Researcher: The target is a bacterial ABM domain-containing protein.

Target sequence: MLIVTGYMHIDPADLAEFLGALQVLAVATRQRAGNVSYDVAVTDPAAGRLLISERWSDQSALSAHLEAPDTQAFVARWQGRMEGDIRKYDAFNERDLIKR

Starting nanobody sequence: QWQLVESGGGLVQAGGSLRLSCTASGFSVSEVFLGWYRQTAGNEREWVAWILPLDITGYADSVKGRFTISRDNAKNTVYLQMNSLKPEDTAVYYCAALYVNLKELTIHYYWGQGTPVTVSS

Backbone model:
């Protein structure tokens, strides 16, 4: 499993447009084979700061998403207008946080 | 049809207050991102404030601490309370809505016609 998580910053003036576009991408992304989850949240509107959290079954699924036309269009539209610190992690031994 | 109508603009002396209203028809203000923008002659529209779902708000640095955006879902209206007004706040104020249609995966923009605000020194 892959976990993709981190933060994005955008000019606060662009936040609503950026979040709207990202929500559209998120709905499409959750329909893709191998997406386990895809979530976005505004953490600081004054700073234009958003959290992103994604889970993918494998690298092949993540790579297909990154090459998809809608993902590419989103990146092209916002290139140079957003800053990201997003990391990918290999994850294994998934289990409930608290044993029953 | 989906419309936004601004009201509450006028002439006020520096240090005074005004409350702008933006009333929506054809859609609910609770389902959209709403913002206020302002424009002076010969310049581009300047972002003033946003209110997002769950009442998350943001403000331009030039208005922080003086302006407050709020929403009244029962009246289908968004407000901009403007306090400690300065001559530099003189502009036409526009309400804007961004509606994300998650069924069609489309984004729609709506603008009001504007309400003029004049702050005299």
């Amino acid at each position: 499993m892959l976990i993709v998580t981190g933060y994005m910053h955008i000019d606060p003036a662009d936040l609503a447009e950026f979040l709207g576009a990202l929500q559209v991408l998120a709905v499409a992304t959750r329909q893709r084979a191998g997406n386990v989850s895809y979530d976005v949240a505004v953490t600081d509107p004054a700073a234009g700061r958003l959290l992103i959290s994604e889970r993918w079954s494998d690298q092949s699924a993540l790579s297909a998403h990154l090459e998809a036309p809608d993902t590419q269009a989103f990146v092209a539209r916002w290139q140079g207008r957003m800053e990201g610190d997003i990391r990918k992690y290999d994850a294994f031994n998934e289990r409930d946080l608290i044993k029953r | 049809q989906w419309q936004l109508v601004e009201s509450g603009g006028g002439l006020v002396q520096a240090g005074g207050s005004l409350r702008l209203s933006c009333t929506a028809s054809g859609f609910s203000v609770s389902e959209v991102f709403l913002g206020w923008y302002r424009q002076t002659a010969g310049n581009e529209r300047e972002w003033v404030a946003w209110i997002l779902p769950l009442d998350i708000t943001g403000y331009a640095d030039s208005v922080k601490g003086r302006f407050t955006i709020s929403r009244d879902n029962a009246k289908n209206t968004v407000y901009l309370q403007m306090n400690s007004l300065k001559p530099e706040d003189t502009a036409v104020y526009y309400c804007a809505a961004l509606y994300v249609n998650l069924k069609e995966l489309t984004i729609h923009y709506y603008w009001g016609q504007g309400t003029p605000v004049t702050v005299s020194s």

All structures and binding effects discussed here are computed predictions, not experimental measurements.

The first trial is Leu102Pro, in the binder's CDR3. How does it fare?

Modeller: It is predicted to diminish binding. Leu102 rests against the target's Gln23, Val24 and Val27, and the variant has no reliable placement on the target. Proline has less reach and restricts the backbone, either of which could disturb that patch.

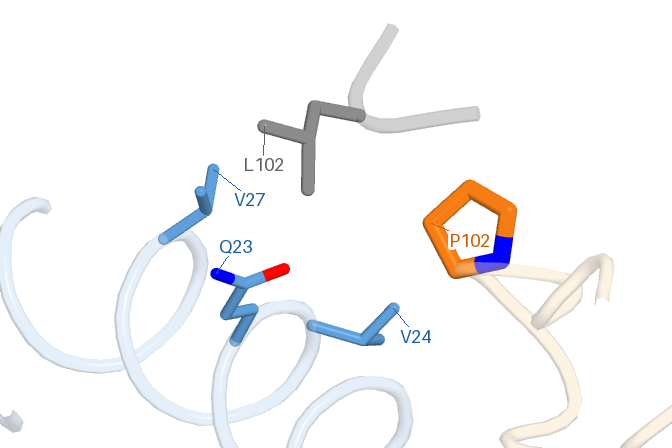
Leu102Pro overlaid on the baseline pose, with the old side chain gray, the new one orange, and target residues Gln23, Val24 and Val27 blue. Throughout, dashed lines are the polar contacts of just the one model drawn; the text counts only contacts that most of the models share.

Researcher: What about Phe33Ser, in CDR1?

Modeller: The calculation disfavors it. The binder's phenylalanine covers Ala16, Leu19 and Gly20 on a target helix. Small, polar serine probably leaves that surface uncovered, though the variant's position is too uncertain to tell.

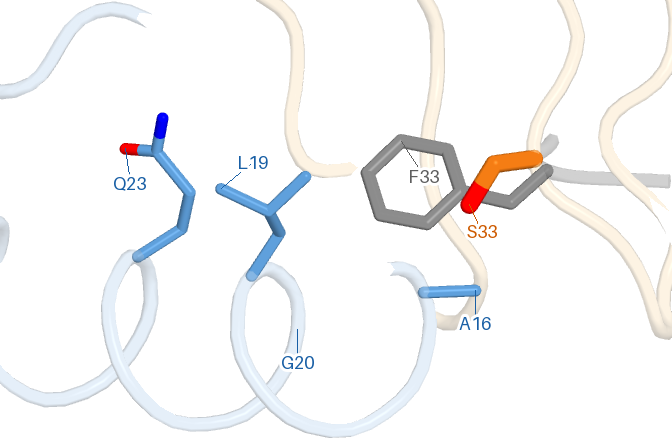
Phe33Ser beside target residues Ala16, Leu19, Gly20 and Gln23.

Researcher: And Phe33Leu+Ile56Leu, across CDR1 and CDR2?

Modeller: This variant is predicted to bind worse. It alters both the ring over the target helix and the side chain against target Pro45, and no dependable complex emerges. Both positions stay hydrophobic, so shape may matter, but neither edit can be blamed alone.

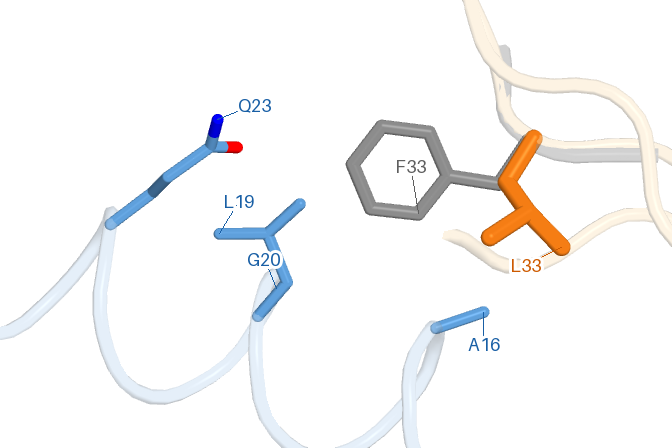
Phe33Leu overlaid on the baseline pose near target Ala16, Leu19, Gly20 and Gln23.

Researcher: What does Leu98Asn do in CDR3?

Modeller: It is expected to make a weaker binder. Leu98 lies against target Glu17, while the asparagine's contacts cannot be assigned. Glutamate has a hydrocarbon stem beneath its charged tip, which may explain why a nonpolar neighbor suits it.

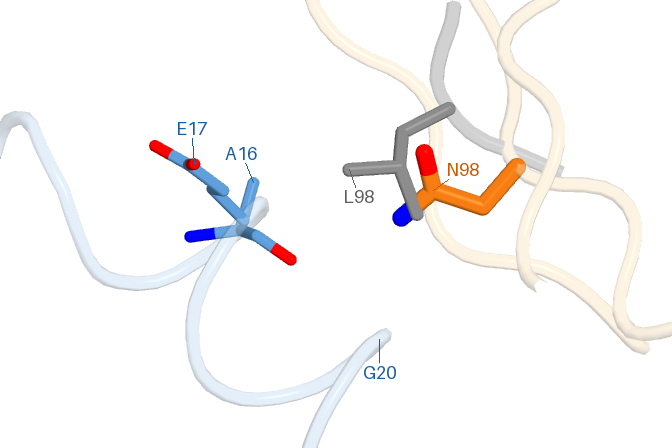
Leu98Asn with target Ala16, Glu17 and Gly20.

Researcher: How does the CDR2 pair Trp50Met+Ile56Trp compare?

Modeller: It is disfavored by the calculation. In the baseline, Trp50 meets target Ala16 and Ile56 meets target Pro45. Moving the bulky ring from one position to the other may spoil the fit, but the new arrangement is unresolved, and this trial cannot separate the edits.

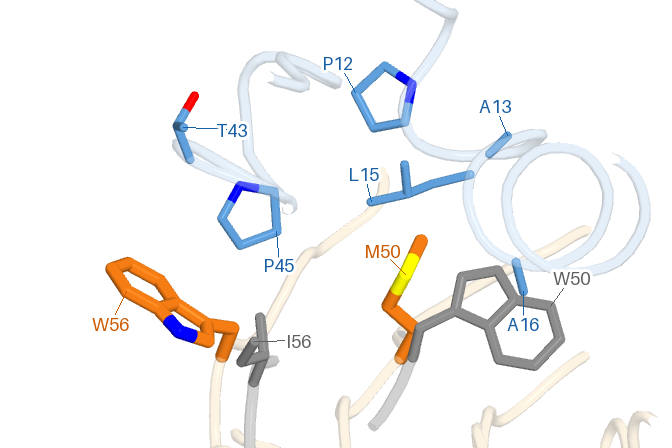
Trp50Met+Ile56Trp near target Pro12, Ala13, Ala16 and Pro45.

Researcher: What happens with Phe33Asn+Ile107Pro, in CDR1 and CDR3?

Modeller: Together they are predicted to diminish binding. The binder gives up the ring over target Ala16, Leu19 and Gly20, and the isoleucine against target Ala21 and Val24. It finds no clear docking position, plausibly through lost hydrophobic surface, a distorted loop, or both.

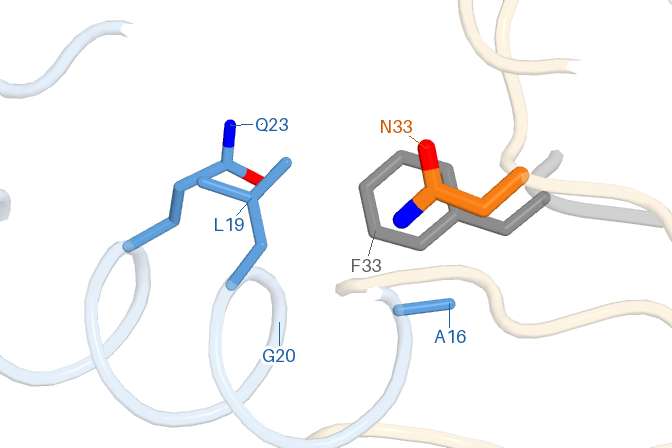
Phe33Asn beside target Ala16, Leu19, Gly20 and Gln23.

Researcher: And the CDR3 neighbors, Leu105Phe+Thr106Pro?

Modeller: A weaker binder is expected. Leu105 sits against target Val24 and Val27, whereas Thr106 only grazes Val24. A larger ring next to a stiffer backbone could reshape the loop, but there is no trustworthy bound structure to confirm that.

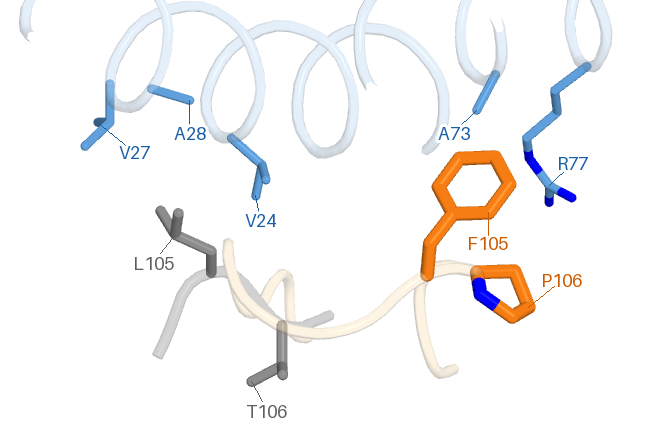
Leu105Phe+Thr106Pro overlaid on the baseline pose near target Val24, Val27 and Ala28.

Researcher: Back in CDR1, what is the result of Phe33Arg?

Modeller: The variant is predicted to bind worse, and its placement is uncertain. Phenylalanine's partners on the target, Ala16, Leu19 and Gly20, are uncharged, so arginine would probably pay a cost for burying its charge there.

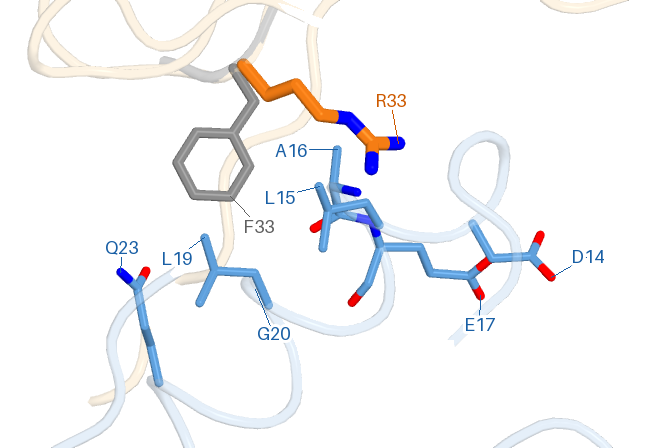
Phe33Arg overlaid on the baseline pose near target Ala16, Glu17, Leu19 and Gly20.

Researcher: And Phe33Gln at the same position?

Modeller: It is also disfavored by the calculation, without a settled binding geometry. Serine, arginine and glutamine differ in size and charge, yet each falls short alone. I infer that the helix surface around target Gly20 prefers a broad, nonpolar partner.

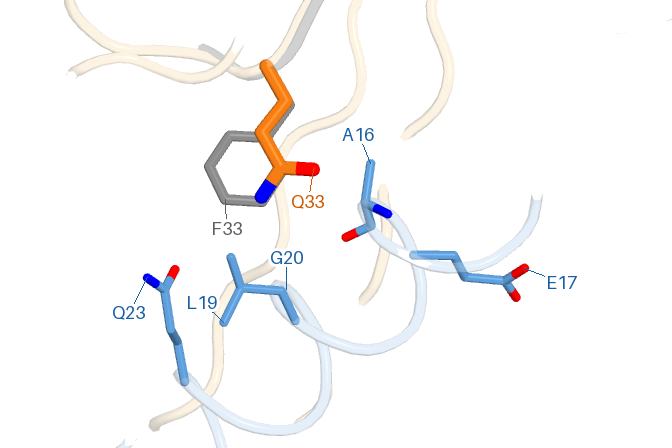
Phe33Gln overlaid on the baseline pose near target Ala16, Leu19, Gly20 and Gln23.

Researcher: How does Leu105His fare in CDR3?

Modeller: It is predicted to diminish binding. Leucine is a natural partner for the target's Val24 and Val27. Histidine cannot be placed reliably, but valine side chains would offer its polar ring no hydrogen bonds.

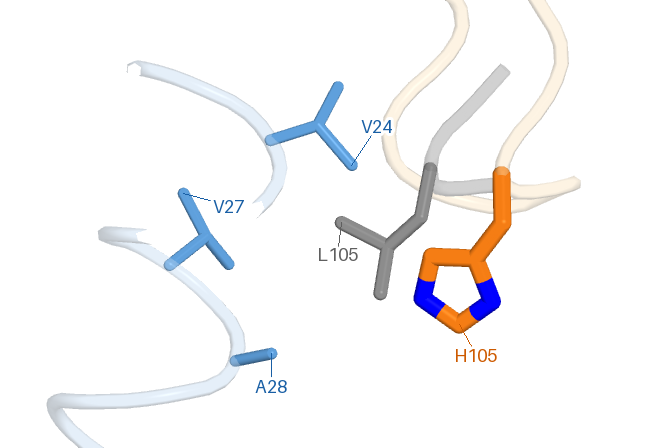
Leu105His overlaid on the baseline pose with target Val24, Val27 and Ala28.

Researcher: What about Leu52His, in CDR2?

Modeller: That variant is expected to be a weaker binder, so the starting design is still the baseline. Leu52 contacts target Ala16, whose methyl group probably suits an aliphatic partner more than a polar ring. Where the histidine would sit remains unclear.

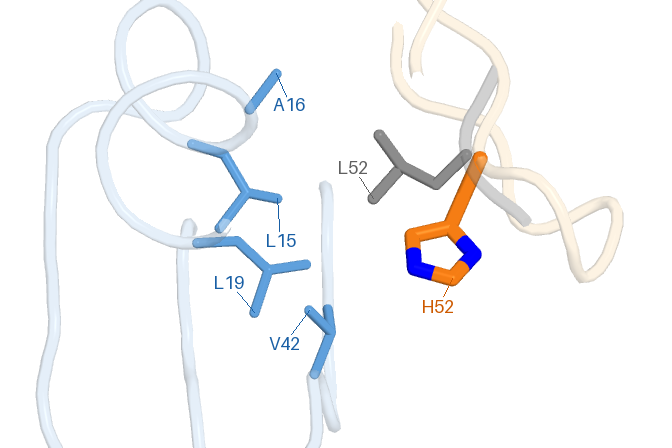
Leu52His overlaid on the baseline pose with target Leu15, Ala16, Leu19 and Val42.

Researcher: What does Pro53Asp do, one position along CDR2?

Modeller: It is predicted to boost binding greatly, and it joins the baseline. Pro53 has no consistent contact with the target, and Asp53 only brushes target Gln23. So light a touch does not explain so large a gain. Replacing proline may let the loop settle differently, and a carboxylate can accept a hydrogen bond from glutamine, but both explanations are inferences.

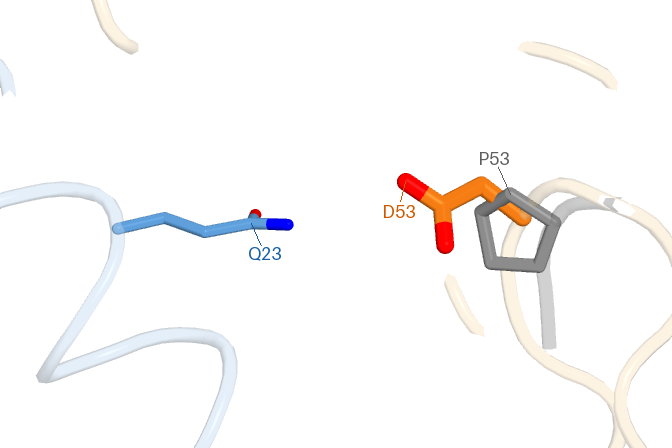
Pro53Asp beside target Gln23.

Researcher: With Asp53 in place, how does Ile56Leu+Ile107Val fare, in CDR2 and CDR3?

Modeller: The pair is predicted to bind worse than the new baseline. Leu56 keeps the contact with target Pro45 and adds Val42, on a target strand. However, Ile107 fits closely against target Gly20, Ala21 and Val24, which the shorter valine hardly reaches. That loosening may outweigh the added contact, though the edits are not tested separately.

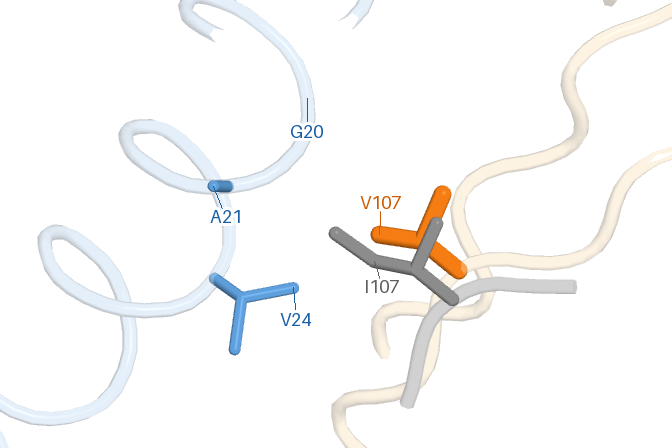
Ile107Val with target Gly20, Ala21 and Val24.

Researcher: And Ile107Phe on its own?

Modeller: The calculation disfavors it. Phenylalanine keeps target Ala21 and reaches target Arg77, but gives up Gly20 and Val24. Elsewhere, the binder's Tyr109 comes to rest against target Glu17, while its Val100 loses target Gly20. The ring seems to shift CDR3 along a surface that isoleucine already matches.

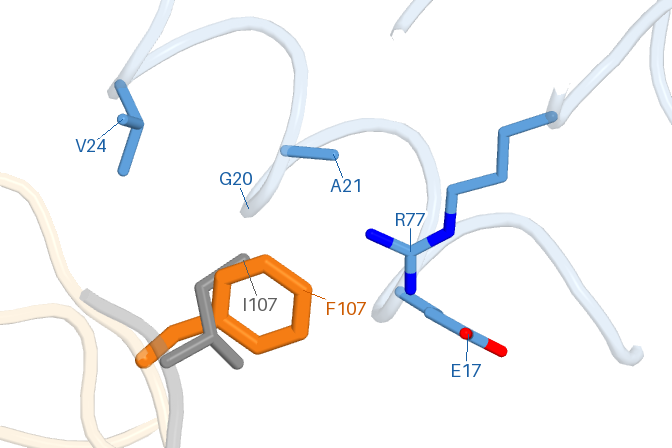
Ile107Phe among target Glu17, Gly20, Ala21, Val24 and Arg77.

Researcher: What is the effect of Leu52Phe, in CDR2?

Modeller: A far weaker binder is expected. Leucine lies against target Ala16, and with phenylalanine the model offers no convincing complex. Since histidine also falls short here, polarity is unlikely to be the whole story, and the site may lack room for a ring.

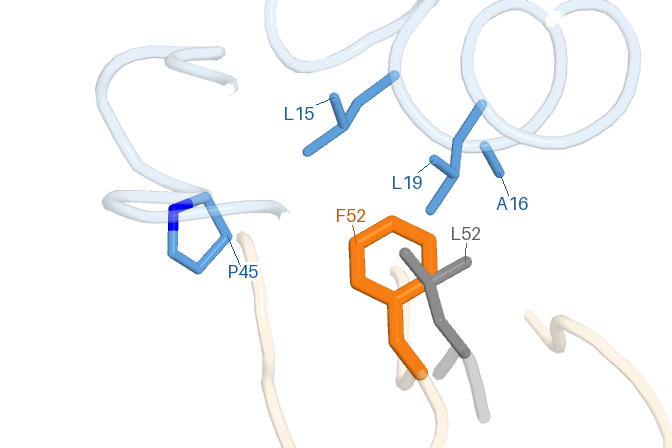
Leu52Phe near target Leu15, Ala16, Leu19 and Pro45.

Researcher: How about Tyr109Lys, in CDR3?

Modeller: It is favored by the calculation and is carried forward with Asp53. Tyr109 forms a hydrogen bond with target Glu17, whereas Lys109 holds no persistent target contact in this variant, so the contacts do not account for the gain. Attraction between the positive lysine and the negative glutamate is one possibility.

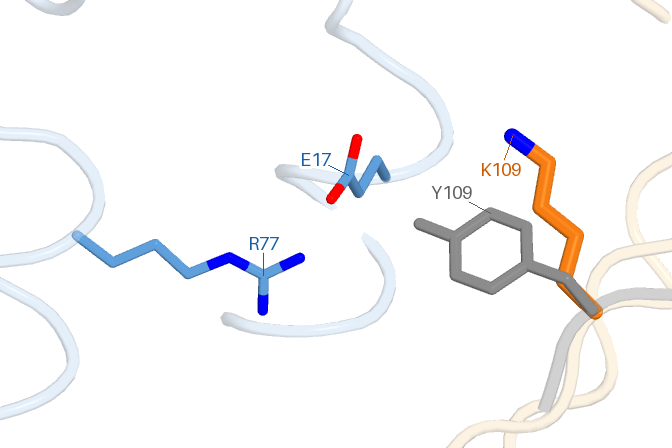
Tyr109Lys with target Glu17 and Arg77.

Researcher: What comes of Gly58Val+Leu102Arg, in CDR2 and CDR3?

Modeller: The variant is predicted to bind better, and both edits enter the baseline. Gly58 makes no lasting contact, while valine reaches target Pro45. Leu102 lies against target Gln23, Val24 and Val27; arginine gives up Val24, keeps Val27 and forms a hydrogen bond with Gln23. Its hydrocarbon stem and polar tip plausibly suit this mixed patch.

Other contacts shift too. The binder's Leu52 gains target Leu15, and its Leu98 gains target Ala16. Its Trp50 loses a hydrogen bond to the backbone of target Pro12, along with contacts to Leu15 and Pro45. Neither edit can take the credit alone.

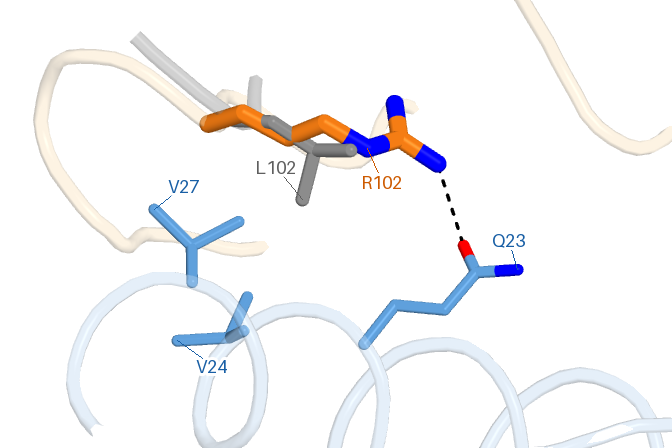
Leu102Arg beside target Gln23, Val24 and Val27.

Researcher: What does Trp50Met do by itself in CDR2?

Modeller: Predicted binding is essentially unchanged, and the baseline keeps tryptophan. Methionine preserves the contact with target Ala16 and adds target Ala13. In this background, a flexible hydrophobic side chain appears able to stand in for the ring. The earlier Trp50Met+Ile56Trp result may therefore reflect the other edit or the different baseline.

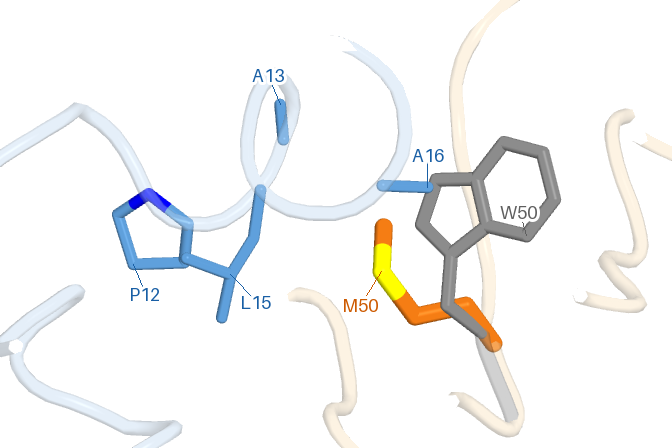
Trp50Met near target Pro12, Ala13, Leu15 and Ala16.

Researcher: And Leu98Arg, in CDR3?

Modeller: It is predicted to diminish binding sharply. Leu98 nestles against target Ala16 and Glu17, while arginine only skims Ala16 and forms no salt bridge with Glu17. A new contact between the binder's Val58 and target Leu15 does not compensate. Together with Leu98Asn, this suggests that the position needs nonpolar packing despite the neighboring charge.

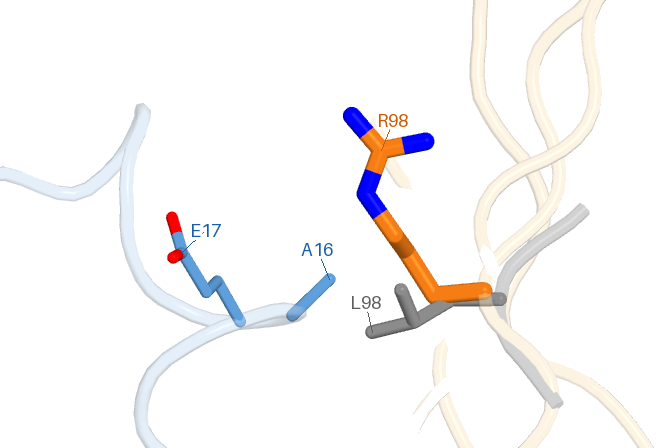
Leu98Arg beside target Ala16 and Glu17.

Researcher: Which design comes out best overall?

Modeller: The one carrying Pro53Asp+Gly58Val+Leu102Arg+Tyr109Lys, which is predicted to bind far better than the start.

Final nanobody sequence: QWQLVESGGGLVQAGGSLRLSCTASGFSVSEVFLGWYRQTAGNEREWVAWILDLDITVYADSVKGRFTISRDNAKNTVYLQMNSLKPEDTAVYYCAALYVNRKELTIHKYWGQGTPVTVSS

Its interface is modelled with confidence. In this complex, Asp53 forms a hydrogen bond with target Gln23 and Lys109 forms a salt bridge with target Glu17, although neither interaction appears in the trial that introduces the residue.

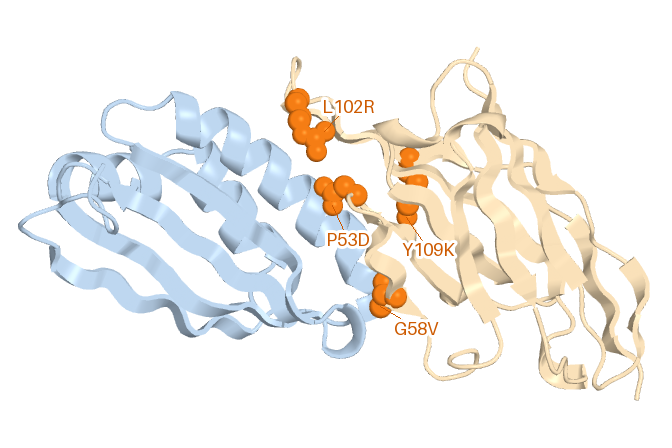
The whole final complex, with the target pale blue, the binder pale orange, and the side chains that differ from the start as orange spheres.

Researcher: What does this target want from a binder?

Modeller: The predictions favor close hydrophobic coverage of its helical face. On the binder, that means an aromatic Phe33 over target Ala16 and Leu19, Leu52 against Leu15 and Ala16, and Leu98 against Ala16 and Glu17. Farther along, the binder's Val100, Leu105 and Ile107 cover target Gly20, Ala21, Val24 and Val27. Binder position 50 accepts tryptophan or methionine. The binder's Ile56 and Val58 extend the interface to target Pro45, and its framework Trp47, never edited, meets target Pro12 and Ala13.

Around that core, the favored designs place charged side chains where they have polar partners: Asp53 and Arg102 at target Gln23, and Lys109 at target Glu17.

The predictions argue against polar or charged replacements at binder positions 33, 98 and 105, rings at 52 and 107, and proline at 102. Prolines at 106 and 107, and valine at 107, are also suspect, though they appear only in paired edits.